# Fitting an antibody to an ArsR/SmtB family transcription factor

A surface that mixes hydrocarbon, amides and both kinds of charge poses an awkward chemical problem: a binder must cover the greasy parts while replacing the water it strips from the polar ones. Here that surface is a stretch of helices and loops on an ArsR/SmtB family transcription factor from Lactobacillaceae, and the binder is an antibody Fv.

Target sequence: MKKQTQATEASINVFKALADPIRLAIIRYLRQHDQALSCGEIGQAMQISKTSGSYHFKILQEAGLITVRKVGREKFVKLDRVTFDHYLIHFWQNL

Starting design: VH: QVQLVQSGAEVKKPGSSVKVSCKASGGISLNQPTSWVRQAPGQGLEWMGGIIKSVDFENYAQKFQGRVTITADESSAYMELSSLRSEDTAVYYCATLVKRKGKAVMAYWGQGTLVTVSS VL: DIQMTQSPSTLSASVGDRVTITCRASQNVDDYLAWYQQKPGKAPNLLIYKADNLFTGVPSRFSGSGSGTEFTLTISSLQPDDLATYYCQQGADGNTFGQGTKVEVK

Modelled complex:
Amino acid sequence: MKKQTQATEASINVFKALADPIRLAIIRYLRQHDQALSCGEIGQAMQISKTSGSYHFKILQEAGLITVRKVGREKFVKLDRVTFDHYLIHFWQNL
Amino acid sequence: QVQLVQSGAEVKKPGSSVKVSCKASGGISLNQPTSWVRQAPGQGLEWMGGIIKSVDFENYAQKFQGRVTITADESSAYMELSSLRSEDTAVYYCATLVKRKGKAVMAYWGQGTLVTVSS
Amino acid sequence: DIQMTQSPSTLSASVGDRVTITCRASQNVDDYLAWYQQKPGKAPNLLIYKADNLFTGVPSRFSGSGSGTEFTLTISSLQPDDLATYYCQQGADGNTFGQGTKVEVK
């Protein structure tokens, strides 16, 4: 099997993170509000479990698609548009 | 302030379907998440599912998966329940969620729609 | 699924009494807990969200407490207008309501 490069692995992780209807909805929700939002608010607005929400936020964070800031007991998340621009705008051209 | 108006009571036969509507008025935005909750006579409240139309997402309680479809348009949300049984006789409520202190909660409720399933 | 168990199922109290209703979750729900009041023939009304926050317009005689698996709704001085069924609701794993507590005013 062909060994993947580090740059290829990072790109794969971004696409894996986006390939889920819940994570796409989280991304759309964050984009529509254009600010940091609490994880609790997002999960309840989408009416999904806290465990499911935490799982999805972790995947998005690990792919660099969101940033997380902890304030007290609450986590606030915001889109990282730089990551979207870096990996997605040029995807076709880099194949 | 926020007012949700639901469609009128319905009488249905077993095996049929019902579609209940919920119209927002008084400057309400359909960007707000909407839930559907039912209450059988003399029983408690049961969440069925919800929609957040602005992000094209619906979620359903496992009990209703495959029988319930929740949709929305610019002014209204809809809940359709198929393969009706007598135990589906209930008052069906829509509710909108509002954001408060990092939570989203069912703050505004429609008046309810009685659906009676009888032979 | 997270089950919500309320106690008592029914209580009867006099005007002015302190009333306490408990709600137990089968799993940790942190502070994802709301309380609703439902009067006969009416839709539910939100009373408390995030375990202990009063919703807009709710009288201050209502209060909530707890976190994790055990929660309490307190009515400090019961009024005739408080005749209703009260429901807790968890929002941590979907939405599950307790079976309800019917409060009768003597």
């Amino acid at each position: 099997m062909k060994k993947q490069t580090q740059a290829t692995e990072a790109s794969i992780n971004v696409f894996k993170a986006l390939a889920d209807p819940i994570r796409l909805a989280i991304i759309r929700y964050l984009r529509q509000h254009d600010q940091a939002l609490s994880c609790g608010e997002i999960g309840q607005a989408m009416q999904i479990s806290k465990t499911s929400g935490s799982y999805h936020f972790k995947i998005l964070q690990e792919a660099g698609l969101i940033t997380v800031r902890k304030v007290g007991r609450e986590k606030f998340v915001k889109l990282d548009r730089v990551t979207f621009d870096h990996y997605l705008i040029h995807f076709w051209q880099n194949l | 302030q926020v007012q949700l108006v639901q469609s009128g009571a319905e009488v249905k036969k077993p095996g049929s379907s019902v579609k209940v509507s919920c119209k927002a008025s008084g400057g309400i935005s359909l960007n707000q998440p909407t839930s559907w909750v039912r209450q059988a006579p003399g029983q408690g409240l049961e969440w069925m599912g919800g929609i957040i139309k602005s992000v094209d997402f619906e979620n359903y309680a496992q009990k209703f998966q495959g029988r319930v479809t929740i949709t929305a348009d610019e002014s209204s949300a809809y809940m359709e329940l198929s393969s009706l049984r007598s135990e589906d006789t209930a008052v069906y409520y829509c509710a909108t969620l509002v954001k408060r202190k990092g939570k989203a909660v069912m703050a505004y409720w429609g008046q309810g729609t009685l659906v009676t399933v009888s032979s | 699924d997270i089950q919500m168990t309320q106690s008592p199922s029914t209580l009867s109290a006099s005007v002015g009494d302190r009333v306490t209703i408990t709600c137990r979750a089968s799993q940790n729900v942190d502070d994802y807990l709301a309380w609703y009041q439902q009067k006969p023939g009416k839709a539910p009304n939100l009373l408390i969200y995030k375990a202990d926050n009063l919703f807009t317009g709710v009288p201050s005689r209502f209060s909530g407490s707890g976190s994790g698996t055990e929660f309490t709704l307190t009515i400090s001085s019961l009024q005739p207008d408080d005749l209703a069924t009260y429901y807790c609701q968890q929002g941590a794993d979907g939405n599950t309501f307790g079976q309800g507590t019917k409060v009768e005013v003597k």

Numbering runs sequentially along each chain. Antibody residues carry VH or VL, and all others belong to the target. Every structure and effect on binding here is computed by a predictive model, not measured. Each trial modifies the template, the best design so far.

Trial 1. VH serine 35 to tyrosine is paired with VH phenylalanine 57 to leucine. The serine hydrogen-bonds to the target's Gln47, while the phenylalanine rests against Ile22, Ala25, Met46 and Ile48. Together, the substitutions make for a far worse predicted binder, with no reliable model of the complex. Leucine may cover that hydrophobic patch poorly, but the two effects cannot be separated.

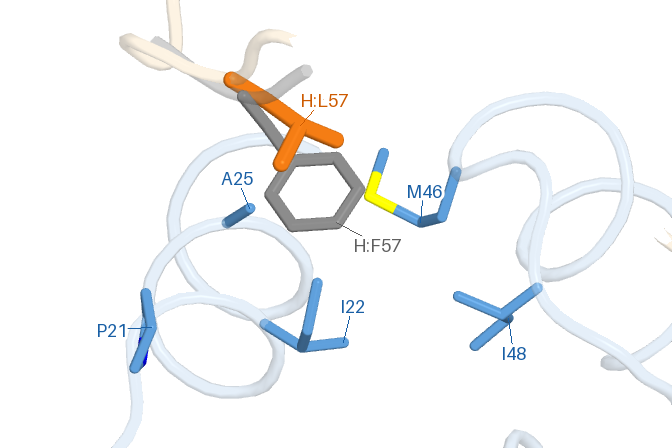
VH phenylalanine 57 to leucine, with the old side chain gray, the new one orange, and target residues Pro21, Ile22, Ala25, Met46 and Ile48 blue. These views use one predicted model apiece and draw its polar contacts as dashes; a bond that most other predictions lack is treated as absent in the text.

Trial 2. The substitutions are VH glycine 102 to arginine and VL aspartate 31 to glutamate. The glycine's backbone hydrogen-bonds to the target's Ser38 and Glu41, and the aspartate pairs with Arg73. This variant is predicted to bind less avidly than the template. VL Glu31 keeps the salt bridge, but VH Arg102 trades the glycine's bonds for one to the backbone of Ala36. VH Lys103 and VH Ala104 also lose contacts with Gln44, suggesting that CDR-H3 sits less well.

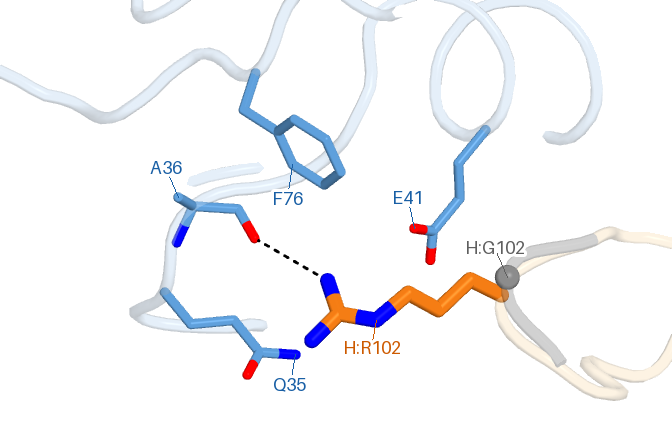
VH glycine 102 to arginine, with the old binder laid onto the new pose, near target Gln35, Ala36, Glu41 and Phe76.

Trial 3. VH phenylalanine 57 to tyrosine adds a hydroxyl to the ring that covers the target's Ile22, Ala25, Met46 and Ile48. It leaves the predicted hold about as it was, and the template stays. Tyrosine loses both isoleucine contacts but hydrogen-bonds to the Met46 backbone. Nearby, Gln47 loses its bonds to VH Thr34, VH Ser35 and VH Trp47 and gains one to VL Asn95. The gains and losses may roughly cancel.

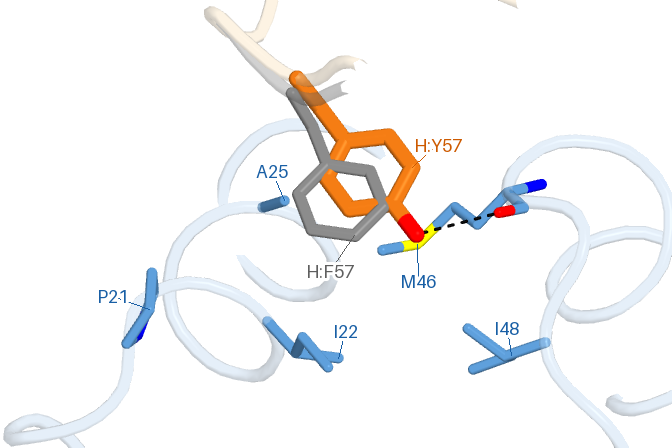
VH phenylalanine 57 to tyrosine, beside target Pro21, Ile22, Ala25, Met46 and Ile48.

Trial 4. VH lysine 103 to arginine alters a CDR-H3 residue lying against the target's Gln44. The arginine form is predicted to grip more tightly and becomes the template. It keeps the Gln44 contact and adds a salt bridge to Glu74. Arginine's longer reach and broad guanidinium group probably let it engage a carboxylate that lysine misses.

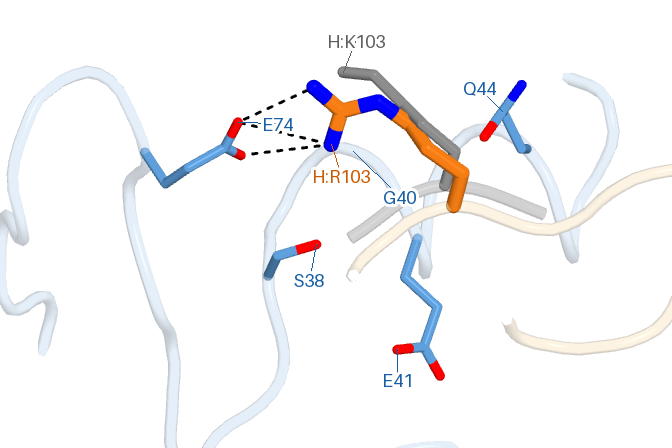
VH lysine 103 to arginine, with target Ser38, Gly40, Glu41, Gln44 and Glu74.

Trial 5. VH serine 35 to glycine removes a hydroxyl that bonds to the target's Gln47, and VH phenylalanine 57 to glutamate replaces the ring on the hydrophobic patch. The predicted grip loosens greatly, and the model finds no convincing placement. Burying a carboxylate among nonpolar side chains would be costly, though the missing serine may contribute too.

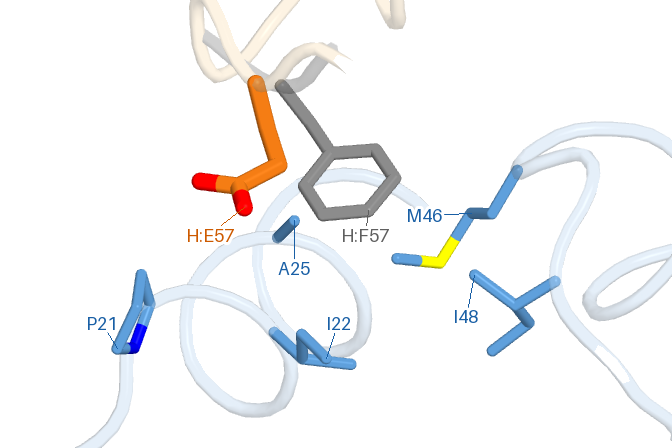
VH phenylalanine 57 to glutamate, laid onto the earlier design's pose, by target Pro21, Ile22, Ala25, Met46 and Ile48.

Trial 6. VH serine 54 to threonine comes with VH lysine 99 to arginine. The serine hydrogen-bonds to the target's Gln32 through both backbone and side chain, while the lysine bonds to His33 and touches Glu41. For this pair, predicted binding is higher, and both substitutions enter the template. VH Thr54 keeps only the side-chain bond, whereas VH Arg99 lies against His33 and Glu41 and forms a salt bridge with the latter. That charge pair could outweigh the packing lost elsewhere, but neither substitution is tested alone.

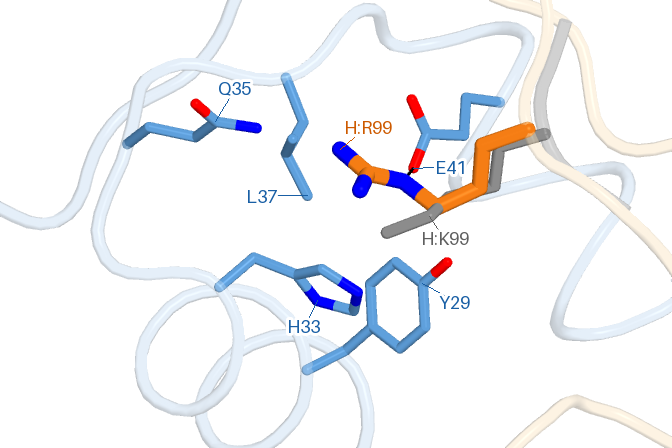
VH lysine 99 to arginine, among target Tyr29, His33, Gln35, Leu37 and Glu41.

Trial 7. VL lysine 50 to tyrosine changes a CDR-L2 residue that forms a salt bridge with the target's Glu74. Against the target, this makes for a much worse predicted binder. The tyrosine finds no lasting contact, and VH Gly102 loses its backbone bond to Glu41. Glu74 seems to need this positive partner even with VH Arg103 present.

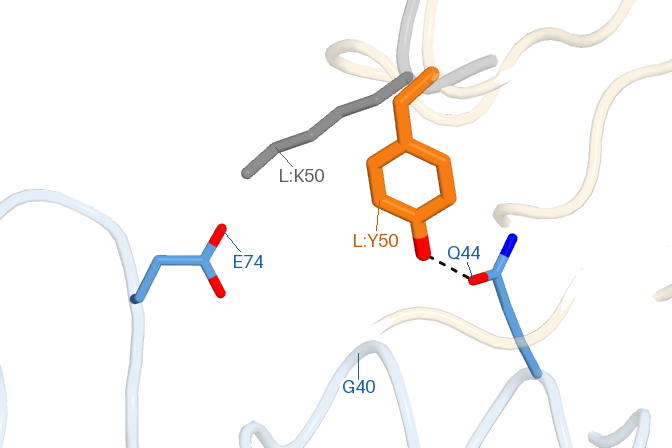
VL lysine 50 to tyrosine, near target Gly40, Gln44 and Glu74.

Trial 8. VL tyrosine 32 to phenylalanine takes the hydroxyl off a CDR-L1 ring that touches the target's Gly40, Gln44 and Lys50. The variant is expected to bind about as well as the template and is not carried forward. Phenylalanine makes the same contacts, which suggests that the ring does the work.

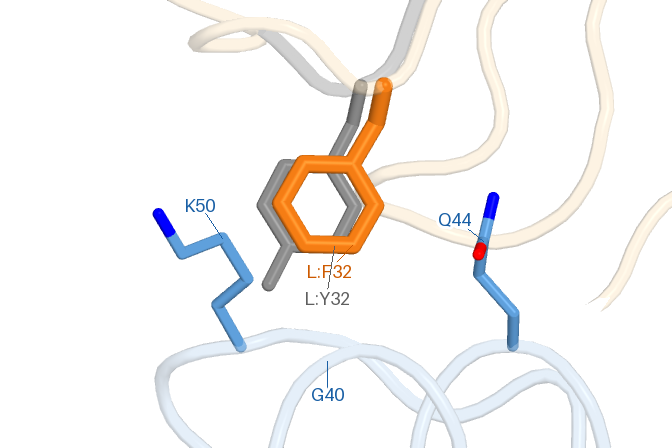
VL tyrosine 32 to phenylalanine, against target Gly40, Gln44 and Lys50.

Trial 9. VH asparagine 59 to isoleucine replaces an amide that hydrogen-bonds to the backbone of the target's Met46 and Gln47. The modelled hold stays much as it was, so the template keeps asparagine. Isoleucine nestles against Gln47 and Ile48 instead, apparently recovering through packing what it gives up in hydrogen bonds.

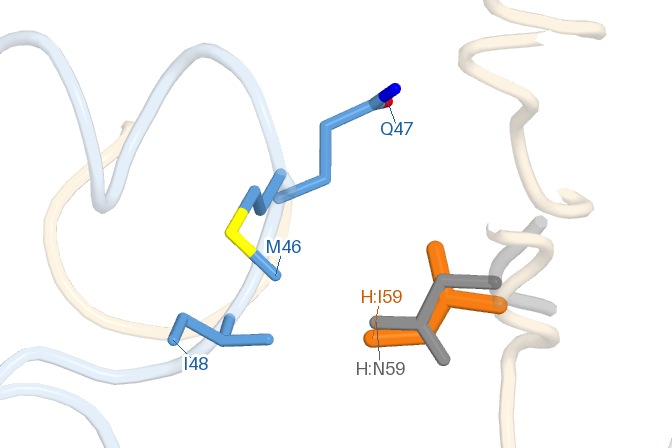
VH asparagine 59 to isoleucine, beside target Met46, Gln47 and Ile48.

Trial 10. VH serine 35 to tyrosine now accompanies VH glycine 102 to aspartate. In this template the serine only grazes the target's Gln47, while the glycine bonds to Ser38 and Glu41. This form is predicted to grip about as tightly and is not adopted. VH Tyr35 hydrogen-bonds to Gln47 and the Gln44 backbone. VH Asp102 keeps the Ser38 bond and touches Phe76, but brings its negative charge close to Glu41, so a gain may be masking a penalty. Since tyrosine can fit at VH 35, suspicion in trial 1 shifts toward the leucine.

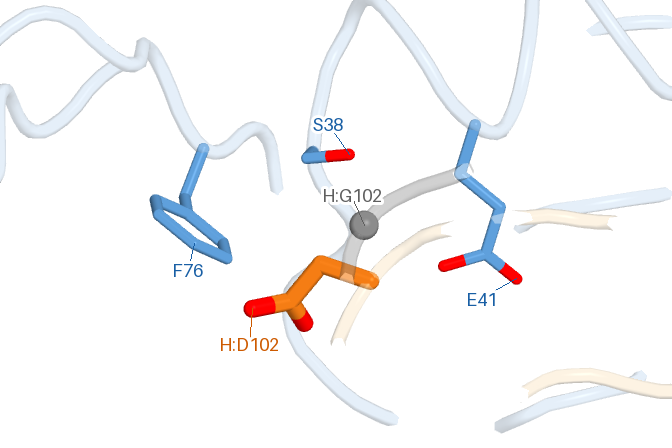
VH glycine 102 to aspartate, with target Ser38, Glu41 and Phe76.

Trial 11. VH isoleucine 52 to leucine moves the branch point of a CDR-H2 side chain touching the target's Tyr29, Ala45 and Met46. The predicted grip neither tightens nor loosens, and isoleucine stays. Leucine loses Met46 but keeps the other two, so this spot seems to accept either shape.

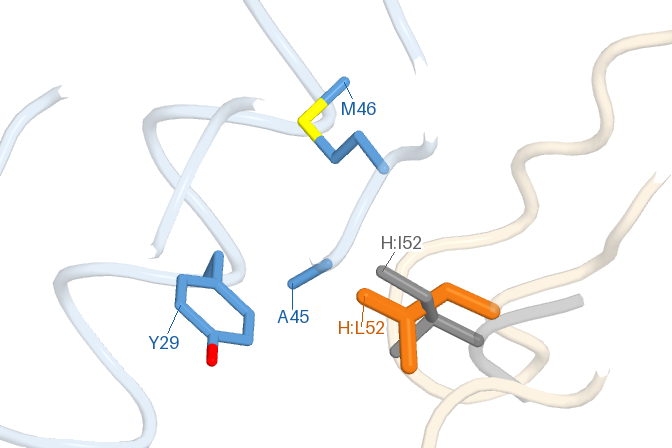
VH isoleucine 52 to leucine, near target Tyr29, Ala45 and Met46.

Trial 12. VH proline 33 to leucine is combined with VL alanine 92 to glutamine. The proline sits on the target's Ala45, and the alanine shares a backbone hydrogen bond with Lys50. For this variant, computed binding is lower. VH Leu33 still reaches Ala45, but VL Gln92 hardly meets the target's Lys50, and VL Tyr32 loses touch with it too. That loosened edge could explain the drop, as could losing proline's rigidity.

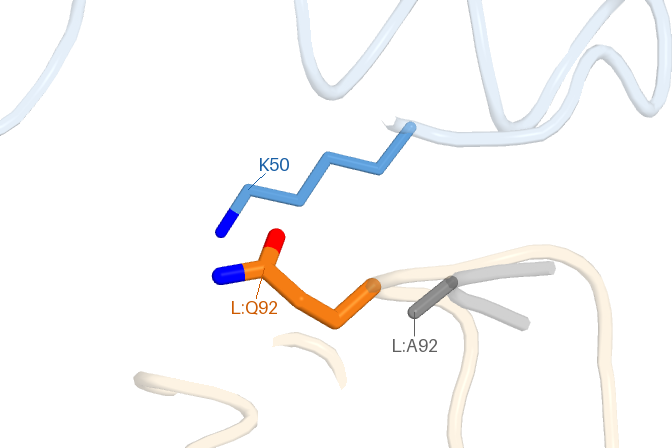
VL alanine 92 to glutamine, beside target Lys50.

Trial 13. VH phenylalanine 57 to aspartate and VL tyrosine 32 to leucine replace two rings. The first currently covers the target's Ile22, Ala25 and Met46, and the second Gly40, Gln44 and Lys50. The result is a far worse predicted binder, with no dependable bound structure. As in trial 5, an acid probably suits the hydrophobic patch poorly, though the second lost ring may share the blame.

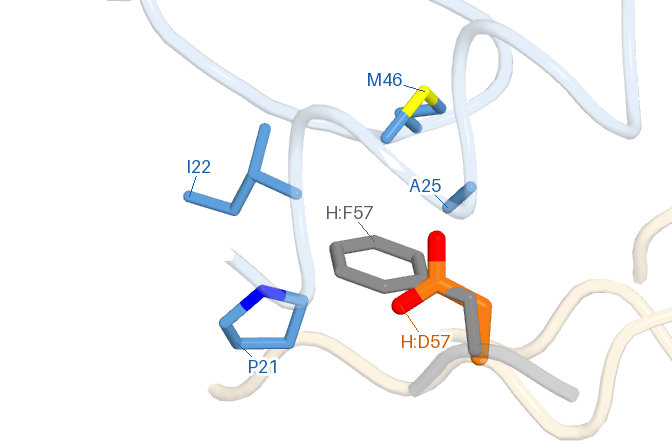
VH phenylalanine 57 to aspartate, laid onto the earlier design's pose, by target Pro21, Ile22, Ala25 and Met46.

Trial 14. VL glycine 94 to proline changes a CDR-L3 residue that has no consistent contact with the target. The proline variant is predicted to bind more avidly and takes over as the template. Its ring settles against the target's Gln47 and Ile48, while VH Thr34 regains a backbone bond to Gln47. Proline plausibly adds a nonpolar surface and stiffens the loop at once.

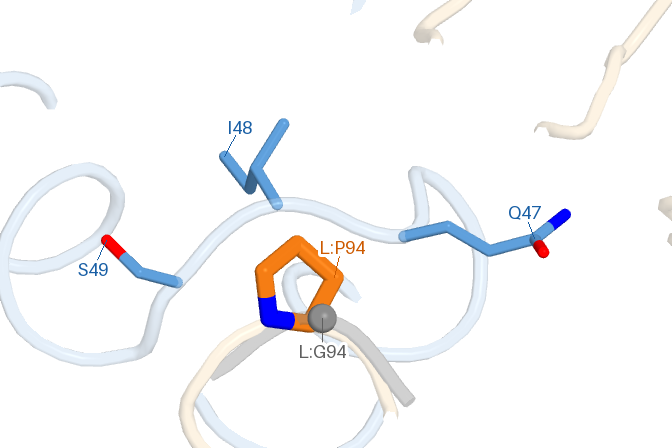
VL glycine 94 to proline, with target Gln47, Ile48 and Ser49.

Trial 15. VL glycine 91 to serine joins VL proline 94 to lysine. The glycine only brushes the target's Gln44, while the proline lies on Gln47 and Ile48. The pair leaves the predicted hold looser than the template's. VL Ser91 gains a hydrogen bond to Gln44, but VL Lys94 misses Ile48, and Gln47 loses its bonds to VH Thr34, VH Ser35 and VH Trp47. Those bonds also vanish in trial 3 without a net cost, so the missing proline is a reasonable suspect.

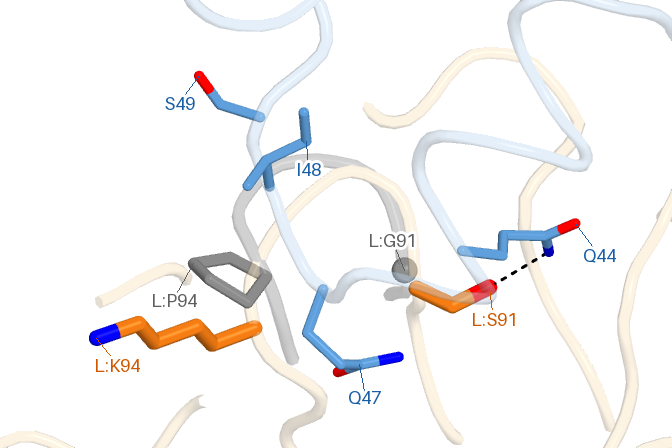
VL proline 94 to lysine and VL glycine 91 to serine, near target Gln44, Gln47, Ile48 and Ser49.

Trial 16. VL tyrosine 32 to tryptophan enlarges the ring facing the target's Gly40, Gln44 and Lys50. This form is expected to grip just as tightly, and tyrosine remains. Tryptophan touches the same residues, so the extra aromatic area appears to find nothing new to cover.

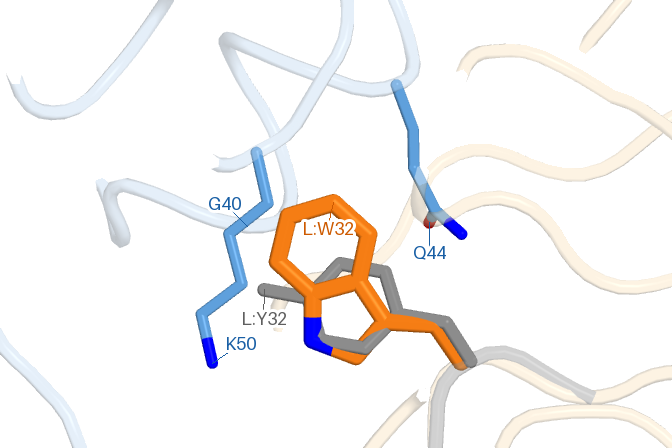
VL tyrosine 32 to tryptophan, against target Gly40, Gln44 and Lys50.

Trial 17. VH threonine 34 to serine trims a methyl group from a CDR-H1 residue whose backbone bonds to the target's Gln47. The modelled grip is essentially unchanged, and the substitution is not kept. The bond survives, presumably because it does not involve the side chain.

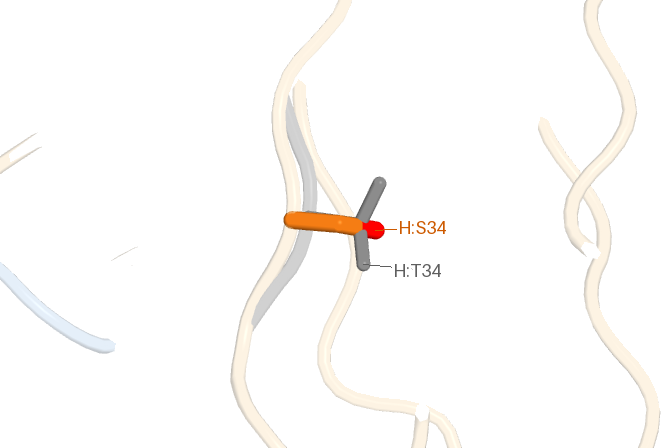
VH threonine 34 to serine, with no target residue close enough to be drawn.

Trial 18. VH leucine 97 to valine shortens a CDR-H3 side chain that touches the target's Gln47. For this substitution, predicted binding is lower. Valine seems too short to keep the contact. The effect may also spread, since VH Thr34 loses Gln47, VH Phe57 loses Ile48, and VL Lys50 loses its salt bridge to Glu74.

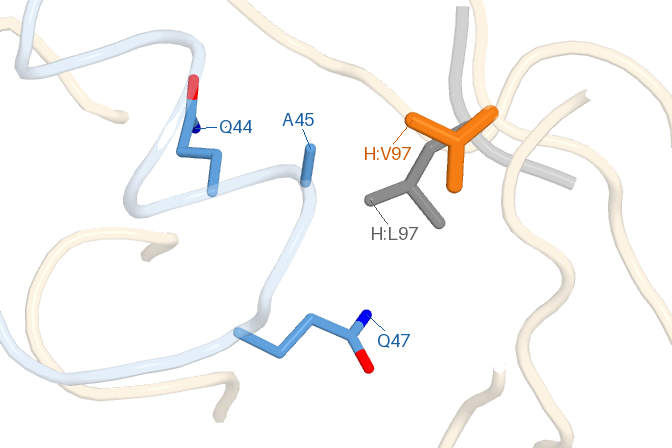
VH leucine 97 to valine, near target Gln44, Ala45 and Gln47.

The best design is the template from trial 14, carrying VH Thr54, VH Arg99, VH Arg103 and VL Pro94. Its interface is modelled with confidence, and it is predicted to bind far better than the starting design.

Final design: VH: QVQLVQSGAEVKKPGSSVKVSCKASGGISLNQPTSWVRQAPGQGLEWMGGIIKTVDFENYAQKFQGRVTITADESSAYMELSSLRSEDTAVYYCATLVRRKGRAVMAYWGQGTLVTVSS VL: DIQMTQSPSTLSASVGDRVTITCRASQNVDDYLAWYQQKPGKAPNLLIYKADNLFTGVPSRFSGSGSGTEFTLTISSLQPDDLATYYCQQGADPNTFGQGTKVEVK

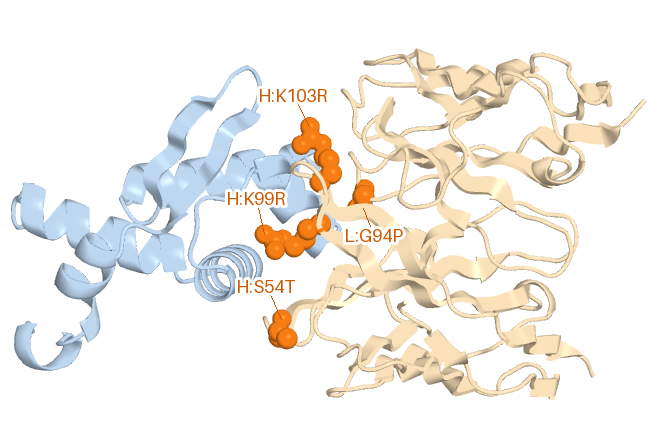
The whole final complex, with the target pale blue, the binder pale orange, and side chains that differ from the start as orange spheres.

For this target, the predictions favor positive charge opposite its two glutamates: VH Arg103 and VL Lys50 at Glu74, and probably VH Arg99 at Glu41. They favor an aromatic ring at VH 57 over the patch formed by Ile22, Ala25, Met46 and Ile48. Around the target's Gln47, they prefer the packing of VH Leu97 and VL Pro94, alongside hydrogen bonds from VH Thr34, VH Ser35 and VH Trp47. VL 32 accepts tyrosine, phenylalanine or tryptophan, and VH 34, 52 and 59 show some latitude.

The clearest things to avoid, by these predictions, are removing the charge at VL 50 and shortening VH Leu97. Leucine or an acid at VH 57, arginine at VH 102, glutamine at VL 92 and lysine at VL 94 also look unfavorable, though each is seen only alongside another substitution.